# Varying an antibody against an Anolis EF-hand protein

The target is an EF-hand domain-containing protein from Anolis: MTKTKMETVADNIIDMFHNYSGQSKDSEKDTLDPVEFKKMIEVELPHFVKQVRDPKALENFFAKVDGNKNKHINFEEFMKLFGEFVVLSHEKFHHQEGGPHDHPHHH

The starting antibody Fv, numbered sequentially along each chain: VH: EVQLVQSGAEVKKPGESLKISCKGSGYTDVFLWIGWVRQMPGKGLEWMGVIYLDDSDARYSPSFQGQVTISADKSISTAYLQWSSLKASDTAMYYCARTRGGKTDSGVEYYMDVWGKGTTVTVSS VL: QSVLTQPPSASGTPGQRVTISCSGSSSNIGSNDVYWYQQLPGTAPKLFIYRNDRRPSGVPDRFSGSKSGTSASLAISGLRSEDEADYYCAATDSSTGAVVFGTGTKVTVL

Predicted complex (target, then binder):
């Protein structure tokens, strides 16, 4: 039974979550703590980190994650945070003299 | 990526002591659990125990409690398996493995996702 | 000492489906996830199935796992000569806190 490309992508995301969950001594099975989540982003998505054009936005994102240090990130919460990070990395700010605004500012 | 490098093969006599090692490499900022698994010649796998390197908290299978010592030196990312007095029945392959899992409602779970190549120990009279 | 029970052998011809059973108790398979390891001749074991039915990166999708009650199963569809190996199930036993391996199954490709 051959999986589609998108099914493979979904499986890889799930496997990555499990690959980083429960590593520290006091971690609960099938959860990430904020340190494990941040480590996953840094190790697995270094080019996405570099793509974030607004360094303040990146700082605020990680400050939000760090503020949850005693919170166990289940898979649902992980998907939300991962999606937020990918959106942050995909957003482009085009500040050209006389040029167009970036896509988030189509207003 | 984690790799585990085990010490070389050992040929010993009954009554001798032995300490074999398992060094983690390729590790970056991840706390490391190292498990030990015995495989006697022609036999299956037997879980011996596990150690958390950061605080040397060693946990043993009931079958191996008091039979071996599992220890660690976190400064060099190394776990050890040690006998004070070898027996011929200690002849086996000994694997170390990076161990994952976590706390559960029923206690703790373990599984081994990265394995060393093994250390052959031969004890003959 | 507790063990999980597996058939000592299983065989098939190339392309066939082979299943390996793994029988335990309420304190191990009944309470905890099941893991499967492949051991090729003369090599260290390798994790093939984790958390009952998931495959690590690099394990072919023709390998699948399942669990029901106190029993688990590994299936190999489209059997290939490179699948000839020993296969072990494992689970943590909550009564001892120790990992318990299965007795092992030698898969032979005819």
């Amino acid at each position: 039974m051959t999986k589609t490309k998108m099914e493979t992508v979904a499986d890889n995301i799930i496997d990555m979550f499990h690959n980083y969950s429960g590593q520290s001594k006091d971690s609960e099975k099938d959860t990430l703590d904020p340190v494990e989540f941040k480590k996953m982003i840094e190790v697995e998505l270094p080019h996405f980190v570099k793509q974030v054009r607004d360094p303040k936005a990146l700082e605020n994102f990680f400050a939000k994650v760090d503020g949850n240090k005693n919170k166990h990130i289940n898979f649902e919460e992980f998907m939300k945070l991962f999606g937020e990070f990918v959106v942050l990395s995909h957003e482009k700010f085009h500040h050209q003299e006389g040029g167009p605004h970036d896509h988030p500012h189509h207003h | 990526e984690v790799q585990l490098v085990q010490s070389g093969a050992e040929v010993k006599k009954p009554g001798e002591s032995l300490k074999i090692s398992c060094k983690g490499s390729g590790y970056t900022d991840v706390f490391l659990w190292i498990g030990w698994v015995r495989q006697m010649p022609g036999k299956g796998l037997e879980w011996m125990g596990v150690i958390y390197l950061d605080d040397s908290d060693a946990r043993y299978s009931p079958s191996f409690q008091g039979q071996v010592t599992i220890s660690a030196d976190k400064s060099i990312s190394t776990a050890y398996l040690q006998w004070s007095s070898l027996k011929a029945s200690d002849t086996a392959m000994y694997y170390c493995a990076r161990t994952r899992g976590g706390k559960t409602d029923s206690g703790v779970e373990y599984y081994m996702d990265v394995w060393g190549k093994g250390t052959t120990v031969t004890v003959s009279s | 000492q507790s063990v999980l029970t597996q058939p000592p052998s299983a065989s098939g011809t190339p392309g066939q489906r082979v299943t390996i059973s793994c029988s335990g108790s309420s304190s191990n398979i009944g309470s905890n996830d099941v893991y499967w390891y492949q051991q090729l001749p003369g090599t260290a074991p390798k994790l093939f199935i984790y958390r009952n039915d998931r495959r690590p990166s690099g394990v072919p999708d023709r390998f699948s796992g399942s669990k029901s009650g106190t029993s688990a199963s590994l299936a190999i569809s489209g059997l290939r000569s490179e699948d000839e190996a020993d296969y072990y199930c494992a689970a943590t036993d909550s009564s001892t806190g120790a990992v318990v391996f299965g007795t092992g199954t030698k898969v032979t490709v005819l």

All structures and binding outcomes here come from computation, not experiment.

## VH R100H + VH G102Q

In CDR-H3, VH R100 hydrogen-bonds to the target's N19 backbone and rests against Q23, while VH G102 grazes S27 and K29. What do histidine and glutamine do here?

Predicted binding is stronger, and this candidate becomes the template. VH H100 lies against target N19 and G22 and bonds to the S21 backbone. VH Q102 also bonds to S21 and packs against G22 and K29, while VH G101 gains a backbone bond with G22. A closer polar fit probably outweighs the contacts lost elsewhere, though neither swap can take sole credit.

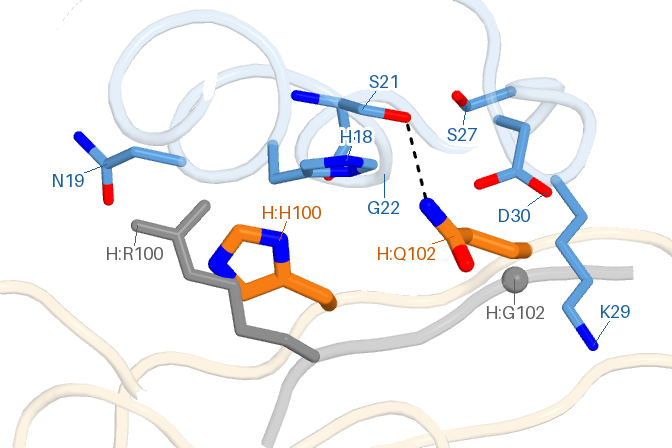
VH R100H + VH G102Q near target N19, S21, G22 and K29, with old side chains gray, new ones orange and target residues blue. Each close-up shows one of several predicted models, with close polar atoms joined by dashes; the text counts only contacts that most of the models share.

## VH D55K + VH Y111I

VH D55 in CDR-H2 forms a salt bridge with target K25, and VH Y111 in CDR-H3 brushes H18 and S21. How do lysine and isoleucine compare?

The pair is predicted to be severely damaging, leaving no reliable pose. Turning an attraction to target K25 into repulsion is a plausible cause, although the lost tyrosine may contribute.

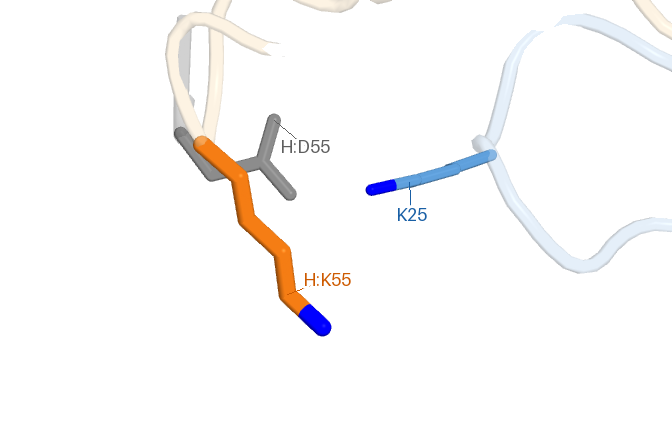
VH D55K beside target K25, overlaid on the template's pose.

## VH F31S + VH T99R

VH F31 in CDR-H1 lightly touches target Q23, S24, V35 and K39, and VH T99 in CDR-H3 skims G22. What follows from shrinking one and enlarging the other?

Predicted binding is far weaker, and the complex cannot be placed with confidence. Such faint contacts do not explain this; the swaps may disturb the antibody's own loops.

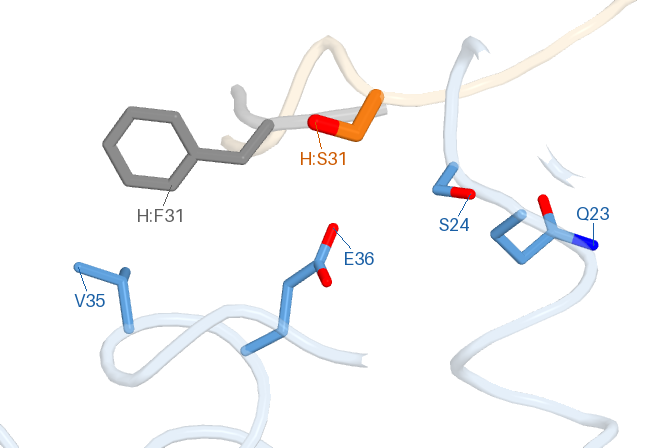
VH F31S with target Q23, S24, V35 and E36.

## VH R98H + VL Y50E

VH R98 in CDR-H3 hydrogen-bonds to target N19, and the framework residue VL Y50 rests on H18. How does this candidate fare?

The modelled interaction gets weaker. VH H98 makes no lasting contact, and VL E50 puts a negative charge near target D15. VL R51 also trades its salt bridge with target D30 for one with D15. Lost contacts and charge repulsion could both be responsible.

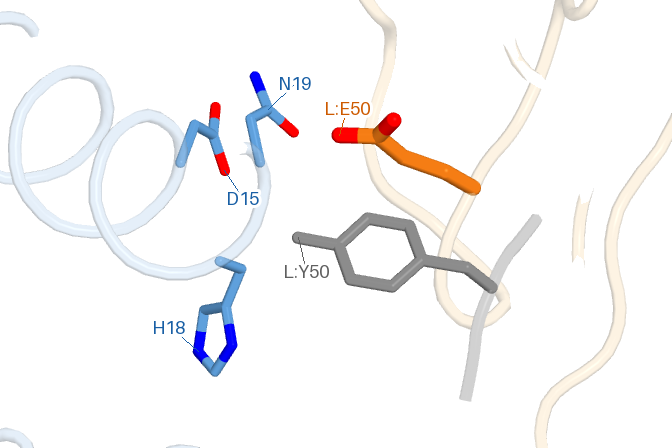
VL Y50E with target D15, H18 and N19.

## VH H100R + VH G101M

VH H100 contacts target N19, S21 and G22, and VH G101 shares a backbone bond with G22. What happens when arginine returns with methionine beside it?

These swaps are predicted to impair binding greatly, and no dependable pose emerges. Arginine gives up the histidine's fit, and methionine may crowd the close approach that glycine allows.

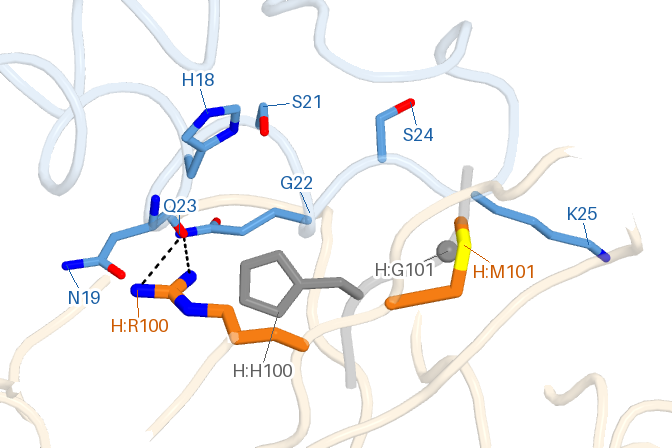
VH H100R + VH G101M along target residues H18, N19 and S21 to K25.

## VH H100N

Can asparagine alone stand in for VH H100 against target N19, S21 and G22?

Predicted binding is weaker. VH N100 still touches target G22 but loses the N19 packing and S21 bond. This isolated swap suggests that polarity is insufficient and that histidine's ring supplies useful reach and surface.

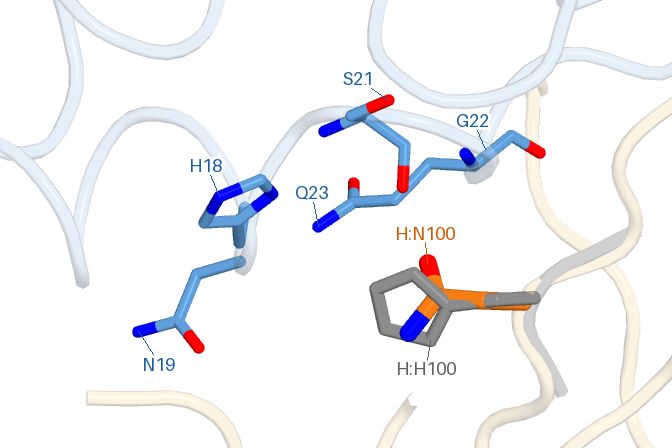
VH H100N with target N19, S21 and G22.

## VH D55M + VL D33L

VH D55 pairs with target K25, and VL D33 in CDR-L1 with K29. What is the effect of making both hydrophobic?

The modelled interaction gets much weaker, with no trustworthy pose. Neither replacement can form a salt bridge, so the target's lysines probably miss their acidic partners, though the two losses cannot be separated.

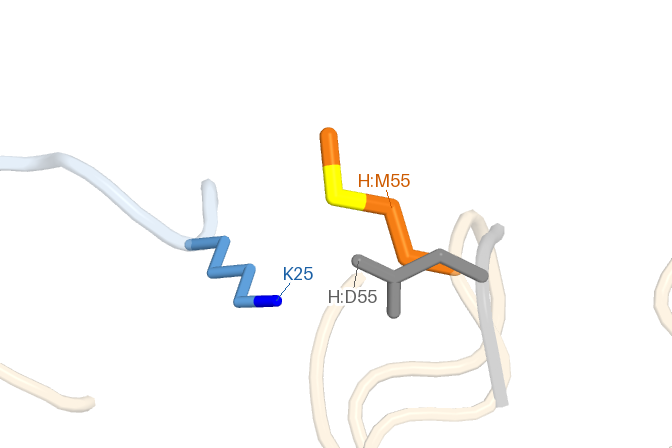
VH D55M beside target K25, overlaid on the template's pose.

## VH R59H

VH R59 in CDR-H2 holds a positive charge close to target K25. Does histidine make a difference?

The swap is predicted to be tolerated, with no clear gain, so the template stays. VH H59 has no persistent target contact. Elsewhere, VH F31 gains packing on target Q23 and VH K103 loses it on D26. The original repulsion may cost little.

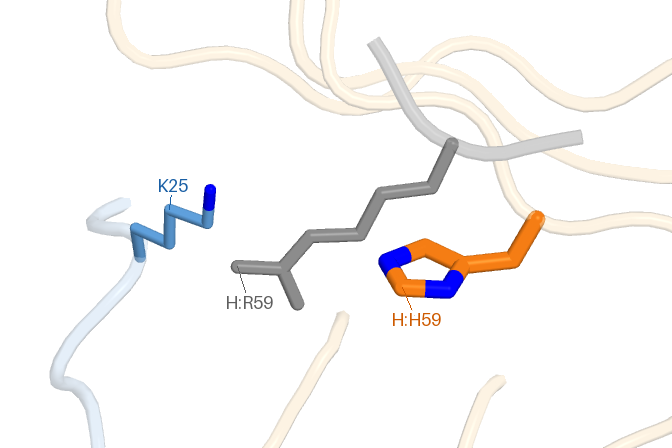
VH R59H near target K25.

## VH H100K + VH Q102M

VH H100 and VH Q102 both bond to target S21 and pack against G22, also touching N19 and K29 respectively. What do lysine and methionine offer?

This candidate is predicted to impair binding. VH K100 bonds to the backbone of target H18, N19 and S21 but no longer packs on N19. VH M102 keeps only the K29 packing, as its side chain cannot replace glutamine's hydrogen bond. The new bonds apparently fail to compensate.

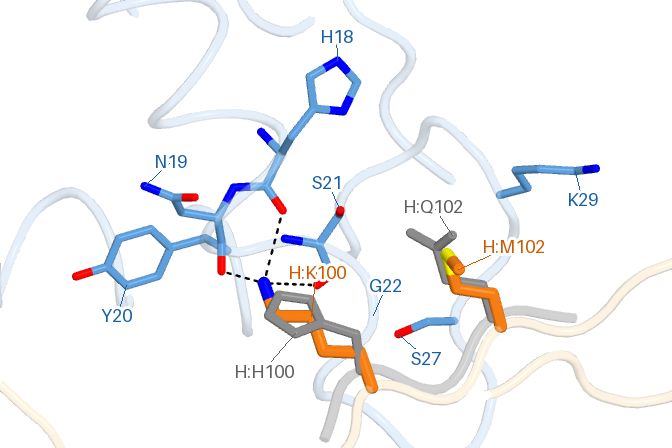
VH H100K + VH Q102M with target H18 to G22, S27 and K29.

## VH Y52H + VL R51H

VH Y52 in CDR-H2 lies against target S24 and K25 and bonds to the K25 backbone. VL R51 in CDR-L2 bonds to target H18 and forms a salt bridge with D30. What if both become histidine?

The combination is predicted to be advantageous and becomes the template. VH H52 still packs on target K25 but now bonds to the Q23 backbone. VL H51 only grazes K29 and D30, and VH K103 loses its salt bridge with D26. However, VH L32 gains packing and a backbone bond at target Q23, and VH V30 meets Y20. The shorter side chains may let the loops settle closer, though their separate effects are unknown.

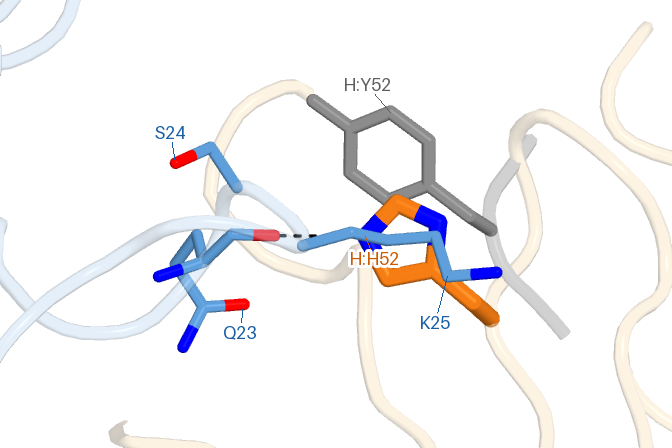
VH Y52H with target Q23, S24 and K25.

## VH D57S + VH H100R

VH D57 in CDR-H2 packs against target K25 and pairs with its charge, while VH H100 engages N19 and S21. How do serine and arginine perform?

Predicted binding is much weaker, and the pose becomes uncertain. Serine cannot keep the salt bridge, and arginine probably fits less well than histidine; either could contribute.

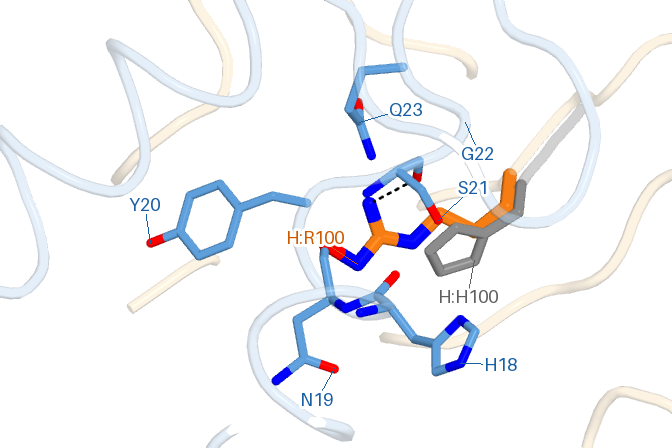
VH H100R with target residues H18 to Q23.

## VH H52E + VH K103D

VH H52 contacts target Q23 and K25. VH K103 in CDR-H3 rests on D26 and shares a backbone bond with S27. What do acids do at these positions?

They are predicted to be highly damaging, yielding no convincing pose. Glutamate might seem suited to target K25, but it removes a ring and adds charge near VH D55 and VH D57. Aspartate may meanwhile repel target D26 and E28.

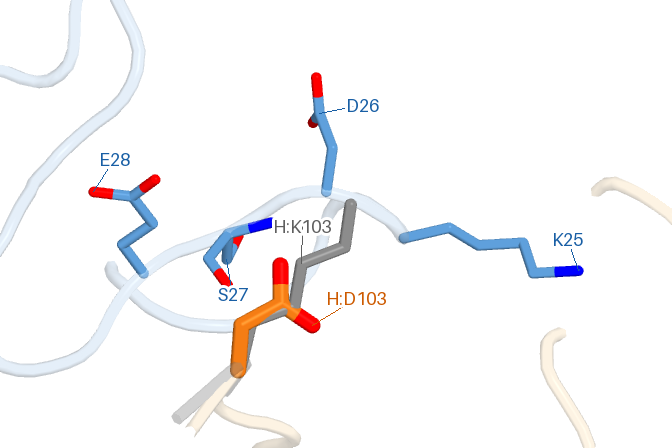
VH K103D near target K25 to E28, overlaid on the template's pose.

## VH F31M

VH F31 now makes only glancing contact with target Q23. Does a flexible methionine change anything?

The modelled interaction gets stronger, making this candidate the template. VH M31 touches target Q23 just as lightly, while VH Q102 gains a bond to the E28 backbone. Direct contact does not explain the gain, which may reflect a small loop adjustment.

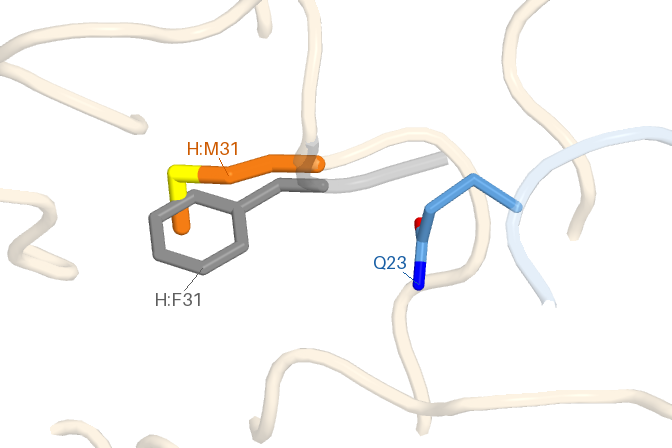
VH F31M beside target Q23.

## VH V30I

VH V30 in CDR-H1 nestles against target Y20 and K39. What does the slightly larger isoleucine do?

Predicted binding is essentially unchanged, and the template keeps valine. VH I30 touches the same residues, suggesting room for an extra carbon but no reward for it.

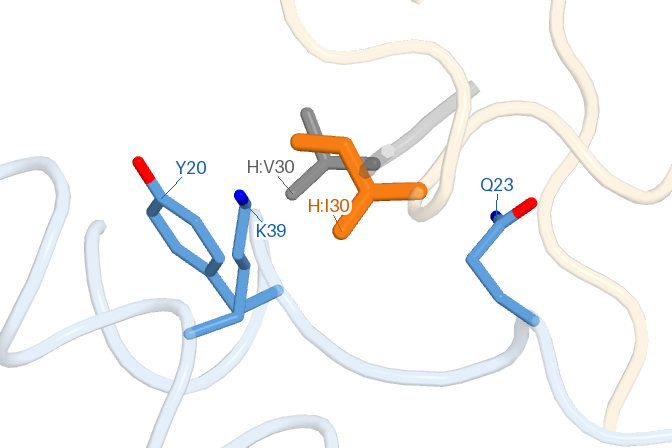
VH V30I with target Y20, Q23 and K39.

## VH T99N + VH G101P

VH T99 bonds through its backbone to target Q23, as VH G101 does to G22. How does the loop respond to asparagine and proline?

The modelled interaction gets far weaker. VH N99 keeps its bond, but VH P101 merely brushes target G22 and S27. Despite gains elsewhere, VH H100 loses its packing on target N19, and VH Q102 its hold on S21 and G22. Proline, which is rigid and lacks a backbone NH, is the likelier culprit, though it is not tested alone.

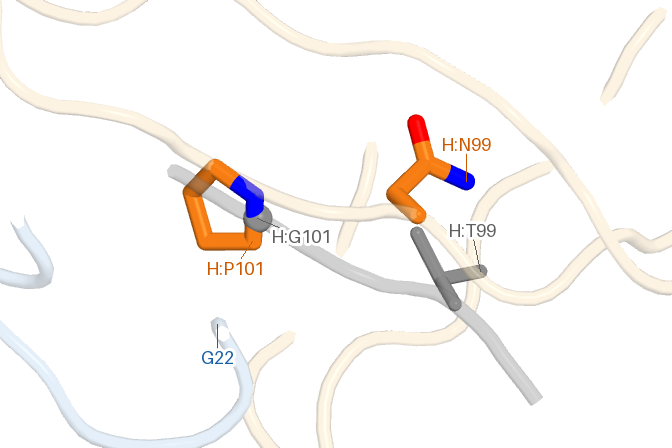
VH G101P + VH T99N near target G22.

## What this target wants

The best design carries VH F31M + VH Y52H + VH R100H + VH G102Q + VL R51H. Its predicted binding is far stronger than the starting design's, with moderate confidence in the interface.

Its sequence is: VH: EVQLVQSGAEVKKPGESLKISCKGSGYTDVMLWIGWVRQMPGKGLEWMGVIHLDDSDARYSPSFQGQVTISADKSISTAYLQWSSLKASDTAMYYCARTHGQKTDSGVEYYMDVWGKGTTVTVSS VL: QSVLTQPPSASGTPGQRVTISCSGSSSNIGSNDVYWYQQLPGTAPKLFIYHNDRRPSGVPDRFSGSKSGTSASLAISGLRSEDEADYYCAATDSSTGAVVFGTGTKVTVL

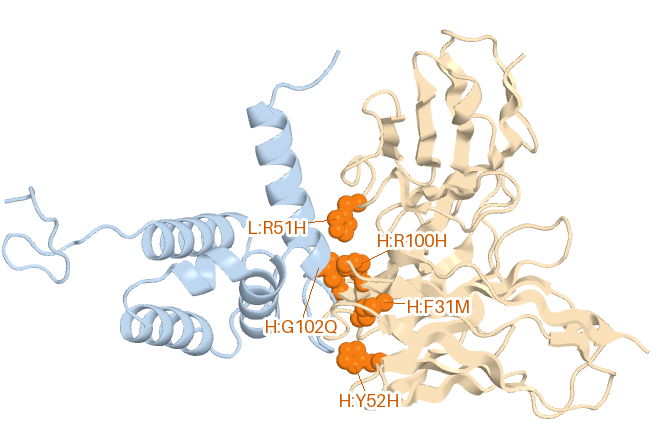
The final complex, with the target pale blue, the binder pale orange and side chains differing from the start as orange spheres.

The predictions favor a close polar fit along the target's S21 to K29 loop. In CDR-H3, that means histidine at VH 100, glycine at VH 101 and glutamine at VH 102, with lysine at VH 103 beside target D26 and E28. VH L32, W33, H52 and T99 gather around target Q23.

They also favor keeping acids opposite the target's lysines: VH D55 and D57 at K25, VL D33 at K29, and VH D29 at K39, though this last is never varied. Rings at VL 50 and 51 cover target H18, valine or isoleucine suits VH 30, and methionine is preferred at VH 31.

Candidates fare worse in the predictions when they strip those tested acids, put negative charge near target D15 or D26, replace VH H100, or add bulk or rigidity at VH 101. Most of these warnings rest on paired swaps; only VH H100N isolates a loss.